Researcher: The target is S-adenosylmethionine decarboxylase proenzyme from Actinomyces.

Target sequence: MSAVSLCSVSYKISGAEPHALNDLPTVESILLDAAWEAGLTAVSTAHHRFEPQGLSAVIILSESHIAAHTWPESGDGYVTLTSCRTLTPAQIEAVGEMVRRRLRARHVISSGTTL

Starting antibody Fv, numbered sequentially along each chain: VH: EVQLQESGPSLVKPSQTLSLTCSVTGDYDYYYARSWIRKFPGNKLEYMGYIAYAGNTYYHPSLKSRISITRDTSKNQYYLQLNSVTTEDTATYYCASNRITVWGAGTTVTVSS VL: DIVLTQSPATLSVTPGDSVSLSCRASQSVGRMLHWYQQKSHESPRLLIKYASTSMSGIPSRFSGSGSGTDFTLSINSVETEDFGMYFCQQLLQKTVTFGGGTKLEIK

Predicted starting complex, target first:
């Protein structure tokens, strides 16, 4: 019987397109695509729209979650991805580049922890 | 914009391996999964699986003992192999972009003696 | 697996009629639902992504609504080129599933 492990990766987004950061379908599609890239199974979603703008969105996974929080006014955001399995460097990079391209971000910086 | 084209045999005998190729051209978006889907006679659609950019795969549980999805990134080609086919595998096979937003033209495969 | 039930199975209409096609999921899929049109001898064409977002180039007479378990594709003033099959598809789970389809045909 394996012990439960934790892989957590955070992506800091800067210089992104304000309209994309405020478009719920765009943000949700990024999270879903990230789950597919990481081989993770989505089971439900939730979100909140802020006034006058900005989003918090989460995809609940069978064992963890992927969440995004955005600040269109400054072009910033974060994506957090957790998993009960270790993600490869290639998977971590692929998600980061997906986020960067979809949001037209200037920079996406990642950092991960495995426990 | 991305374009996908399936190719391979139109007739395969029972117990053989079905092998199909998906050639991808156009504005290629990086870091996306590529999927295989089939449509049976009678218009029933079945999702078969995907291969992610990093190379990991997902297969529909009913197919996982017989299916293999692979790729050659230098050629922008994606491959489907389905082993031990029966007449129940007769279908039109499609490849598709991530999230199944763009479909290929499809190729019809008949499994018959 | 998430089962998608489409109704009606067949919808016979006269051009100019407005119609609604239903897709019901066995459990919530949030907004993770696509609508496709497929005409004879063609590949499926994505009409509406994520429940309500129209794809570029899709006529404005097509619209989608709903979330959770109940979804609707609406076609205002059906045109002759609209006849064919319509499918819904959930993409919340990687075991992707499709509805059985609604055939839109001329009365």
């Amino acid at each position: 019987m394996s012990a439960v492990s934790l892989c957590s990766v955070s992506y800091k987004i800067s210089g992104a397109e304000p309209h994309a950061l405020n478009d719920l379908p765009t943000v949700e599609s990024i999270l879903l695509d990230a789950a597919w890239e990481a081989g993770l199974t989505a089971v439900s979603t939730a979100h909140h729209r802020f006034e006058p703008q900005g989003l918090s969105a989460v995809i609940i996974l069978s064992e963890s979650h992927i969440a995004a929080h955005t600040w269109p006014e400054s072009g910033d955001g974060y994506v957090t991805l957790t998993s009960c399995r270790t993600l490869t460097p290639a998977q971590i990079e692929a998600v980061g580049e997906m986020v960067r391209r979809r949001l037209r971000a200037r920079h996406v910086i990642s950092s991960g922890t495995t426990l | 914009e991305v374009q996908l084209q399936e190719s391979g045999p139109s007739l395969v005998k029972p117990s053989q391996t079905l092998s199909l190729t998906c050639s991808v051209t156009g504005d290629y978006d990086y870091y996306y999964a590529r999927s295989w889907i089939r449509k049976f006679p009678g218009n029933k659609l079945e999702y078969m699986g995907y291969i992610a950019y990093a190379g990991n795969t997902y297969y529909h549980p009913s197919l996982k003992s017989r299916i293999s999805i692979t790729r050659d990134t230098s050629k922008n080609q994606y491959y489907l192999q389905l082993n031990s086919v029966t007449t129940e595998d007769t279908a039109t096979y499609y490849c598709a972009s991530n999230r199944i937003t763009v479909w290929g033209a499809g190729t019809t495969v008949t499994v018959s003696s | 697996d998430i089962v998608l039930t489409q109704s009606p199975a067949t919808l016979s209409v006269t051009p100019g009629d407005s119609v609604s096609l239903s897709c019901r999921a066995s459990q919530s899929v949030g907004r993770m639902l696509h609508w496709y049109q497929q005409k004879s001898h063609e590949s499926p064409r994505l009409l509406i992504k994520y429940a309500s977002t129209s794809m570029s180039g899709i006529p404005s007479r097509f619209s989608g609504s709903g979330s959770g378990t109940d979804f609707t594709l609406s076609i205002n003033s059906v045109e002759t080129e609209d006849f064919g099959m319509y499918f819904c598809q959930q993409l919340l789970q990687k075991t992707v599933t499709f509805g059985g389809g609604t055939k839109l045909e001329i009365k």

Modeller: All structures and binding changes here are computational predictions, not observations.

Researcher: Would the first substitution, heavy Y30->N, be likely to compromise the hold on the target?

Modeller: Unlikely; the predicted hold stays about the same, so the starting design remains the baseline. Neither residue at this CDR-H1 position makes steady contact. Light R31 newly rests against target L24, to no evident benefit.

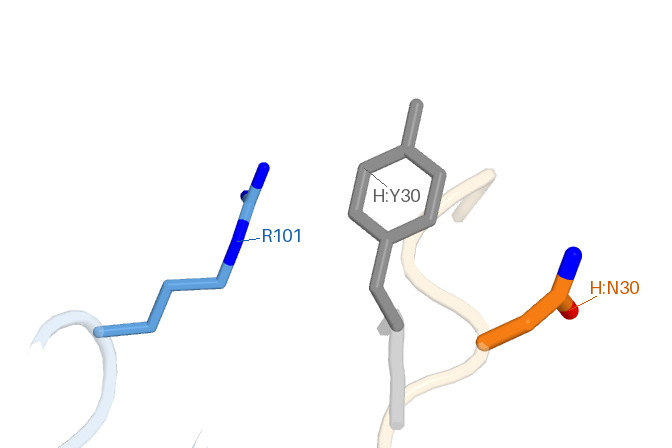
Heavy Y30->N near target R101, with the old side chain gray, the new one orange and target residues blue. In every panel, a dashed line is a polar contact in that particular model; a bond that most other predictions lack is treated as absent in the text.

Researcher: Is predicted binding better after heavy A52->K/light M32->L?

Modeller: No, it's far worse. Heavy A52 in CDR-H2 sits against target E37, and light M32 in CDR-L1 against target E28, L32 and T45. The variant has no reliable pose. Lysine may be too long despite its complementary charge, but either substitution could be responsible.

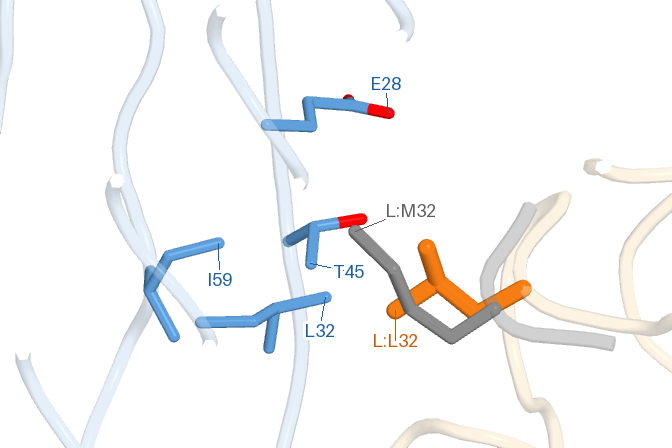
Light M32->L with target E28, L32, T45 and I59.

Researcher: Is heavy D29->W/light R31->N a gain or a loss?

Modeller: A predicted loss. Heavy D29 in CDR-H1 forms a salt bridge with target R101, while tryptophan finds no lasting partner. Light R31 grazes target L24, P25 and E28; asparagine grazes only E28. Light Y50 gains a hydrogen bond to target S29, but losing charges that complement the target may outweigh it.

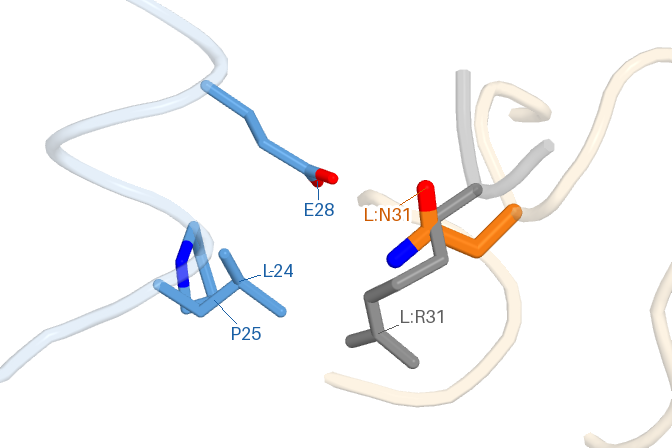
Light R31->N with target L24, P25 and E28.

Researcher: How does heavy Y50->S affect the thermodynamic favourability of binding?

Modeller: It drops sharply in the prediction. This CDR-H2 tyrosine lies against target W36 and hydrogen-bonds to its backbone. Serine keeps some contact but loses the bond, presumably because its hydroxyl cannot reach as far.

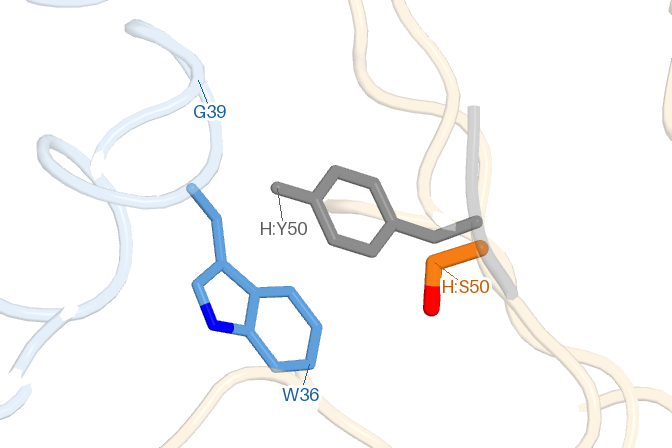
Heavy Y50->S with target W36 and G39.

Researcher: Would light L91->S weaken the hold?

Modeller: Probably not; predicted binding is about level, and the baseline stays. The CDR-L3 leucine packs against target L32, whereas serine only brushes target L32 and W36. That hydrophobic contact appears dispensable.

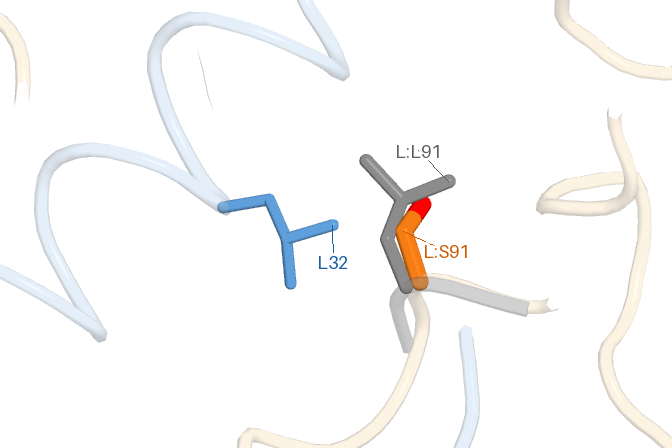
Light L91->S with target L32.

Researcher: Does heavy Y31->V/A33->T/S35->W improve binding?

Modeller: No, it's predicted to be much worse. In CDR-H1, Y31 loses its packing against target A94 and E97, and A33 its contact with target W36. The new tryptophan does press against W36, but hydrogen bonds from heavy Y32 to target R102 and heavy N56 to the target E37 backbone disappear. Added bulk may displace the binder, though no substitution is isolated.

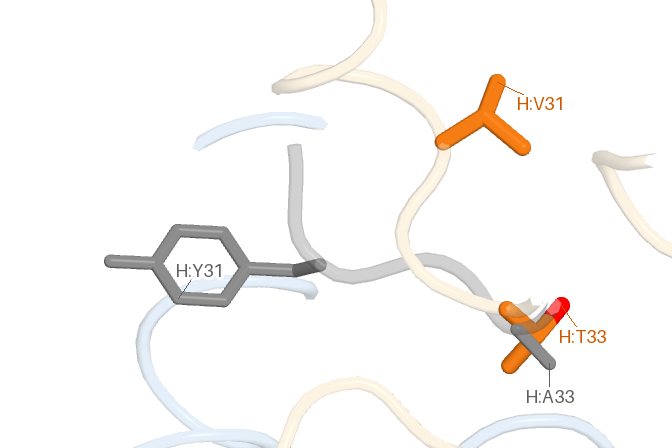
Heavy Y31->V/A33->T, with the old binder laid onto the new pose and no target residue close enough to draw.

Researcher: Which way does heavy Y31->N/A54->T go?

Modeller: It's a large predicted loss. Asparagine only skims target E37, E97 and R101, giving up the tyrosine's packing. In CDR-H2, threonine keeps alanine's backbone hydrogen bond to target E37 and its contact with Q91, and adds a bond to the E37 backbone, but loses target A90. The extra bond apparently cannot replace the lost packing.

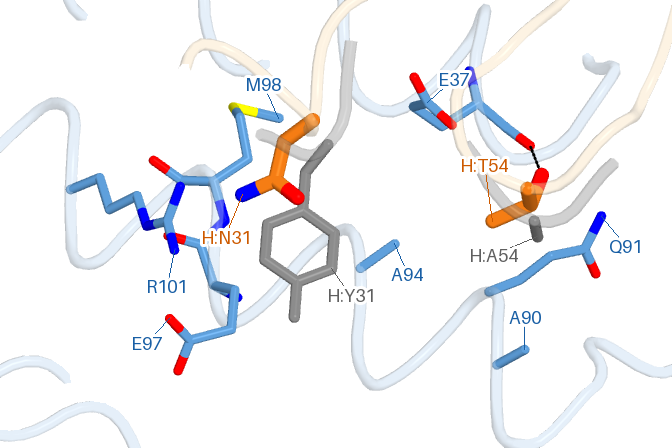
Heavy Y31->N/A54->T with target E37, A90, Q91, A94, E97 and R101.

Researcher: What does heavy N56->T do to the favourability of binding?

Modeller: The computed favourability rises, and this becomes the baseline. Threonine keeps the CDR-H2 asparagine's hydrogen bond to the target E37 backbone and adds one to target Q91. Light R31 also settles against target L24. A short hydroxyl side chain seems well placed to link E37 and Q91.

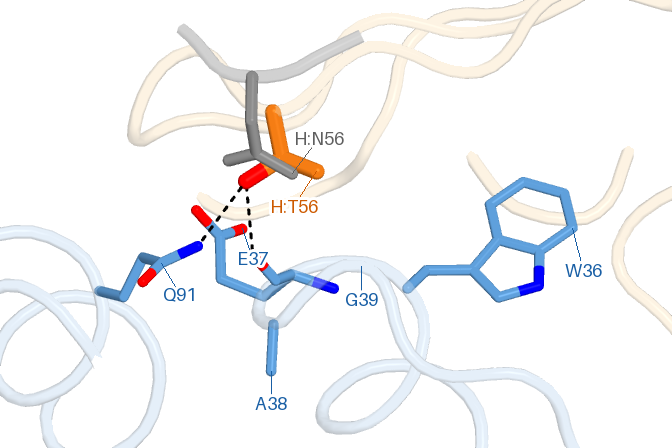
Heavy N56->T with target W36, E37, G39 and Q91.

Researcher: Is heavy Y50->R/A54->D likely to loosen the hold?

Modeller: Yes, severely in the prediction, with no dependable pose. Arginine replaces the ring against target W36, and aspartate puts a negative charge beside target E37, where alanine fitted. Either could be disruptive.

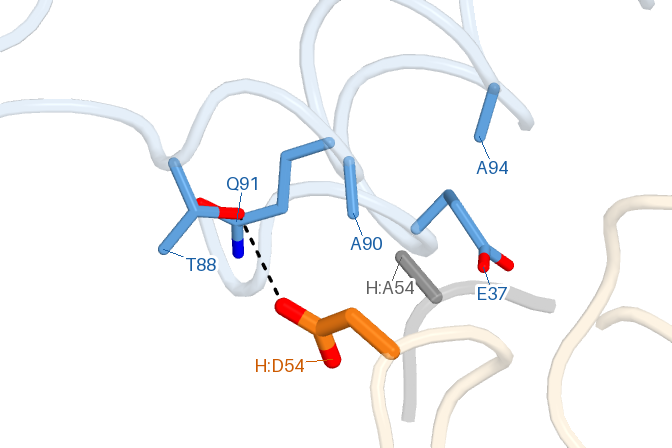
Heavy A54->D with target E37, T88, A90, Q91 and A94.

Researcher: Is binding better with heavy A52->N?

Modeller: No, it's predicted to be far worse, and the pose is too uncertain to read new contacts. Since this substitution comes alone, it suggests that alanine's spot against target E37 has little room for more.

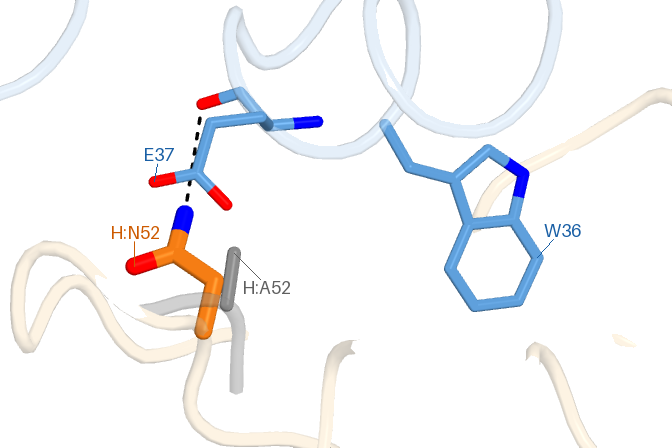
Heavy A52->N with target W36 and E37.

Researcher: Gain or loss for heavy D29->A/Y50->Q?

Modeller: A heavy predicted loss, again without a trustworthy pose. It removes the charge that pairs with target R101 and the tyrosine that grips target W36, and I can't separate their costs.

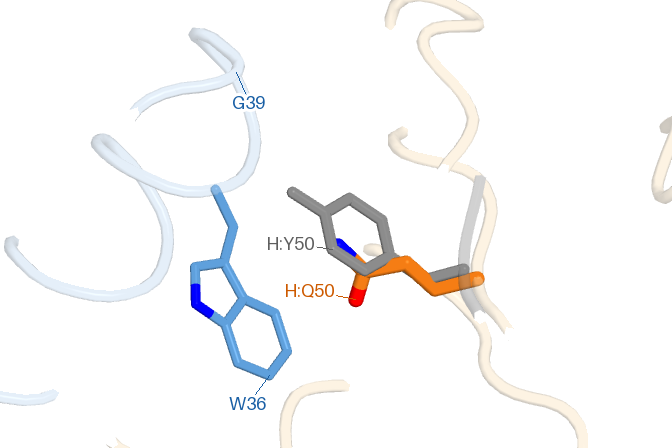
Heavy Y50->Q with target W36 and G39.

Researcher: How does favourability respond to heavy N98->G/T101->D/light T95->S?

Modeller: It goes up in the prediction, and all three join the baseline. In CDR-H3, N98 by now only brushes target D33 and R102, and glycine only brushes target W36. Heavy 101 and light 95, in CDR-L3, make no steady contact before or after. Heavy T56 gains packing against target E37, but the contacts don't really explain the improvement.

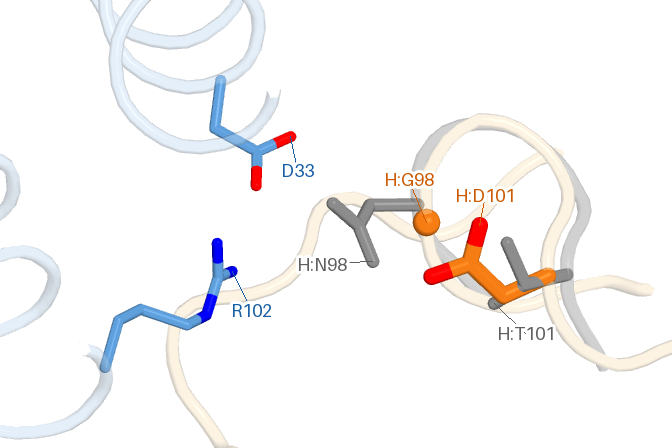
Heavy N98->G/T101->D with target D33 and R102.

Researcher: Would heavy Y32->E compromise the hold?

Modeller: Unlikely; the modelled hold is about the same, and the baseline stands. The CDR-H1 tyrosine leans on target R102, while glutamate scarcely reaches it. An opposite charge nearby does not guarantee a salt bridge.

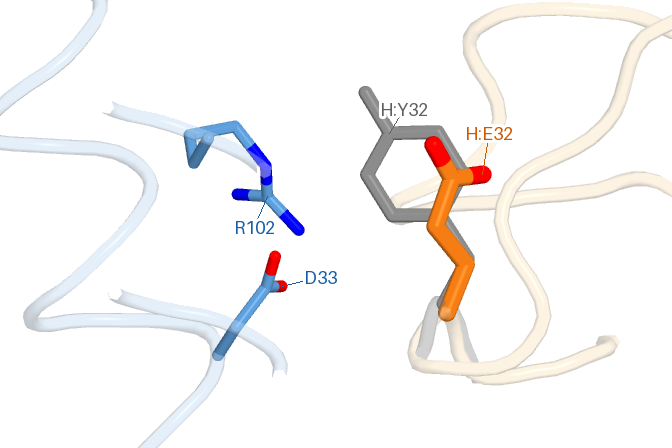
Heavy Y32->E with target D33 and R102.

Researcher: Is binding better after heavy Y50->F?

Modeller: No, it's predicted to be worse. Phenylalanine still packs against target W36 but cannot hydrogen-bond to its backbone, and heavy T56 loses its packing against target E37. The hydroxyl therefore seems to matter, and the steeper fall with serine suggests the ring does too.

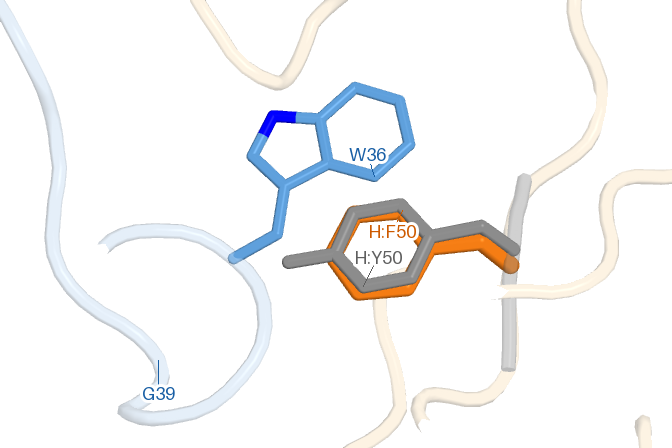
Heavy Y50->F with target W36 and G39.

Researcher: Does heavy A52->W come out as a gain or a loss?

Modeller: A large predicted loss. Where alanine touches only target E37, tryptophan spreads over target D33, W36 and E37 and hydrogen-bonds to E37. However, heavy Y53 loses its backbone bond to E37. As with asparagine, and possibly lysine, a bigger residue seems to disturb the loop's close fit.

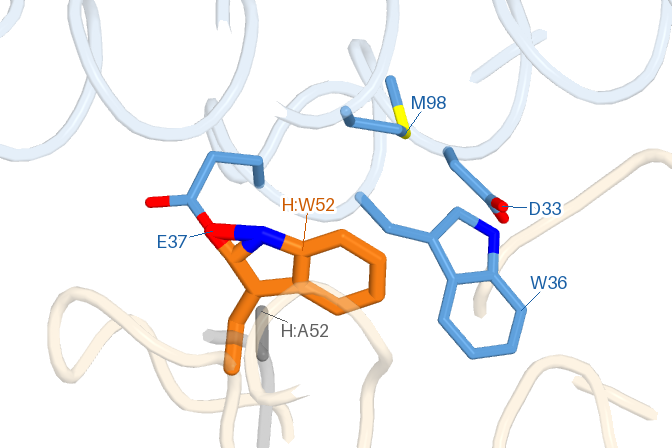
Heavy A52->W with target D33, W36, E37 and M98.

Researcher: How does light L91->G/K94->R affect favourability?

Modeller: The predicted favourability rises, and both enter the baseline. Glycine gives up most contact with target L32. In CDR-L3, arginine keeps lysine's packing against target W36 and its bond to the G39 backbone, then adds packing on G39 and a hydrogen bond to T41, despite target R85's like charge nearby. Light Q93 also meets target T41, and heavy R99 bonds to target S29. Arginine's broader hydrogen-bonding tip may help, but glycine could share the credit.

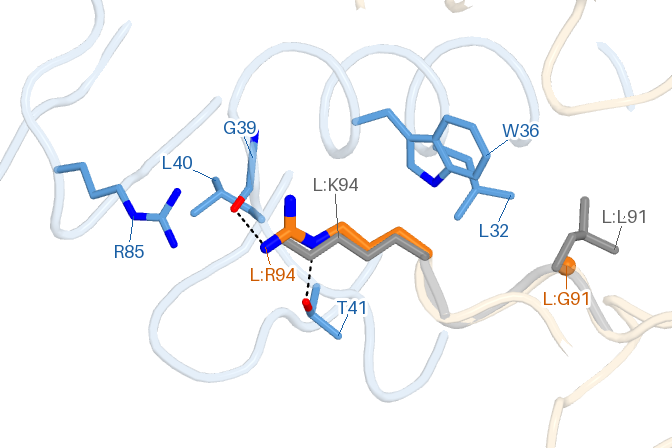
Light L91->G/K94->R with target L32, W36, G39, T41 and R85.

Researcher: Would heavy Y50->V/Y53->F weaken the hold?

Modeller: Yes, greatly, according to the prediction. Valine loses steady contact with target W36. Phenylalanine in CDR-H2 extends its packing from target A94 to D33, E37, V95 and M98, but the backbone bond to E37 goes. New contacts form elsewhere, while heavy A33 leaves target W36 and heavy A54 leaves target A90 and Q91. This suggests a shifted fit, and the loss of Y50 may be enough to explain it.

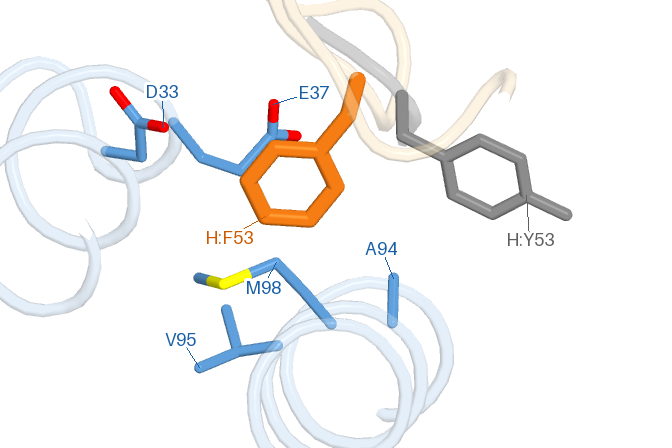
Heavy Y53->F with target D33, E37, A94, V95 and M98.

Researcher: Is binding better after heavy Y31->H/light R94->F?

Modeller: No, it's predicted to be worse. Histidine keeps tyrosine's contacts with target E97 and M98 but loses R101. Phenylalanine covers target W36, G39, L40 and T41 and avoids the like charge of R85, yet cannot make arginine's hydrogen bonds. Light Q93 gains a bond to the target A42 backbone, while heavy R99 loses its bond to target S29 and heavy T56 its packing on target E37. Either substitution may contribute.

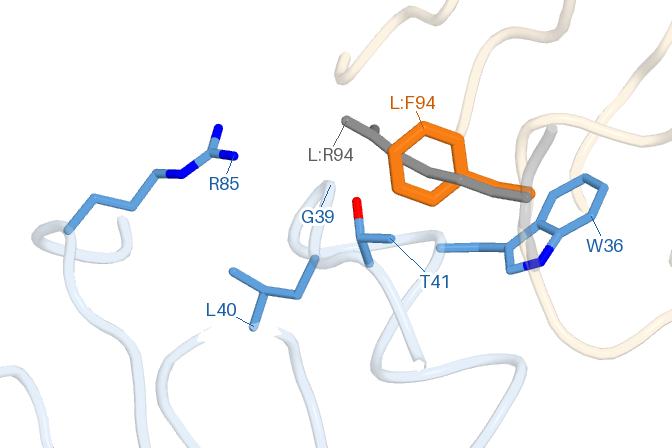
Light R94->F with target W36, G39, L40, T41 and R85.

Researcher: Which design is best overall?

Modeller: The one carrying heavy N56->T/N98->G/T101->D and light L91->G/K94->R/T95->S. It is predicted to bind far better than the start, with a confidently modelled interface.

Final sequence: VH: EVQLQESGPSLVKPSQTLSLTCSVTGDYDYYYARSWIRKFPGNKLEYMGYIAYAGTTYYHPSLKSRISITRDTSKNQYYLQLNSVTTEDTATYYCASGRIDVWGAGTTVTVSS VL: DIVLTQSPATLSVTPGDSVSLSCRASQSVGRMLHWYQQKSHESPRLLIKYASTSMSGIPSRFSGSGSGTDFTLSINSVETEDFGMYFCQQGLQRSVTFGGGTKLEIK

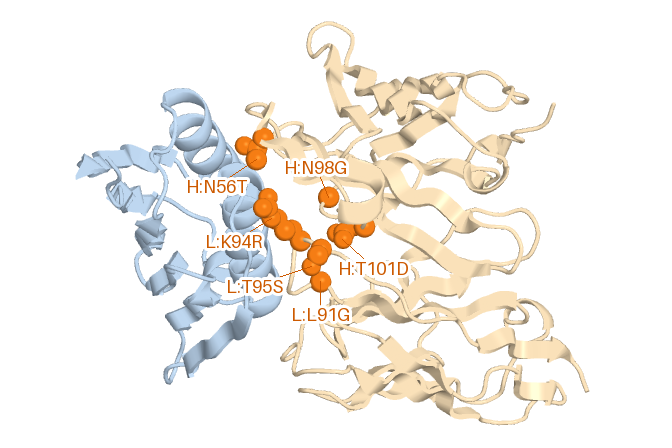
The final complex, with the target pale blue, the binder pale orange and side chains that differ from the start as orange spheres.

Researcher: What does this target want from a binder?

Modeller: The predictions favor a close fit around target W36 and E37. Heavy A33, Y47, Y50 and R99 and light R94 and V96 surround W36, and heavy 50 does best as tyrosine, supplying both ring and hydroxyl. At E37, they favor a tiny alanine at heavy 52, intact backbone bonds from heavy 53 and 54, and threonine at heavy 56 reaching target Q91.

Around that core, the best design pairs heavy D29 with target R101, heavy R99 with target D33 and light R31 with target E28. Heavy Y31 lies along the target helix at E97 and M98, light M32 and L92 supply nonpolar packing, and light R94 hydrogen-bonds to target G39 and T41. Support for these comes from contacts or combined substitutions, so it is less direct. Heavy 30 and 32 and light 91 tolerate the changes tried.

The predictions argue against replacing heavy Y50, enlarging heavy A52, or adding bulk that gains contact at the cost of the hydrogen bonds around target W36 and E37.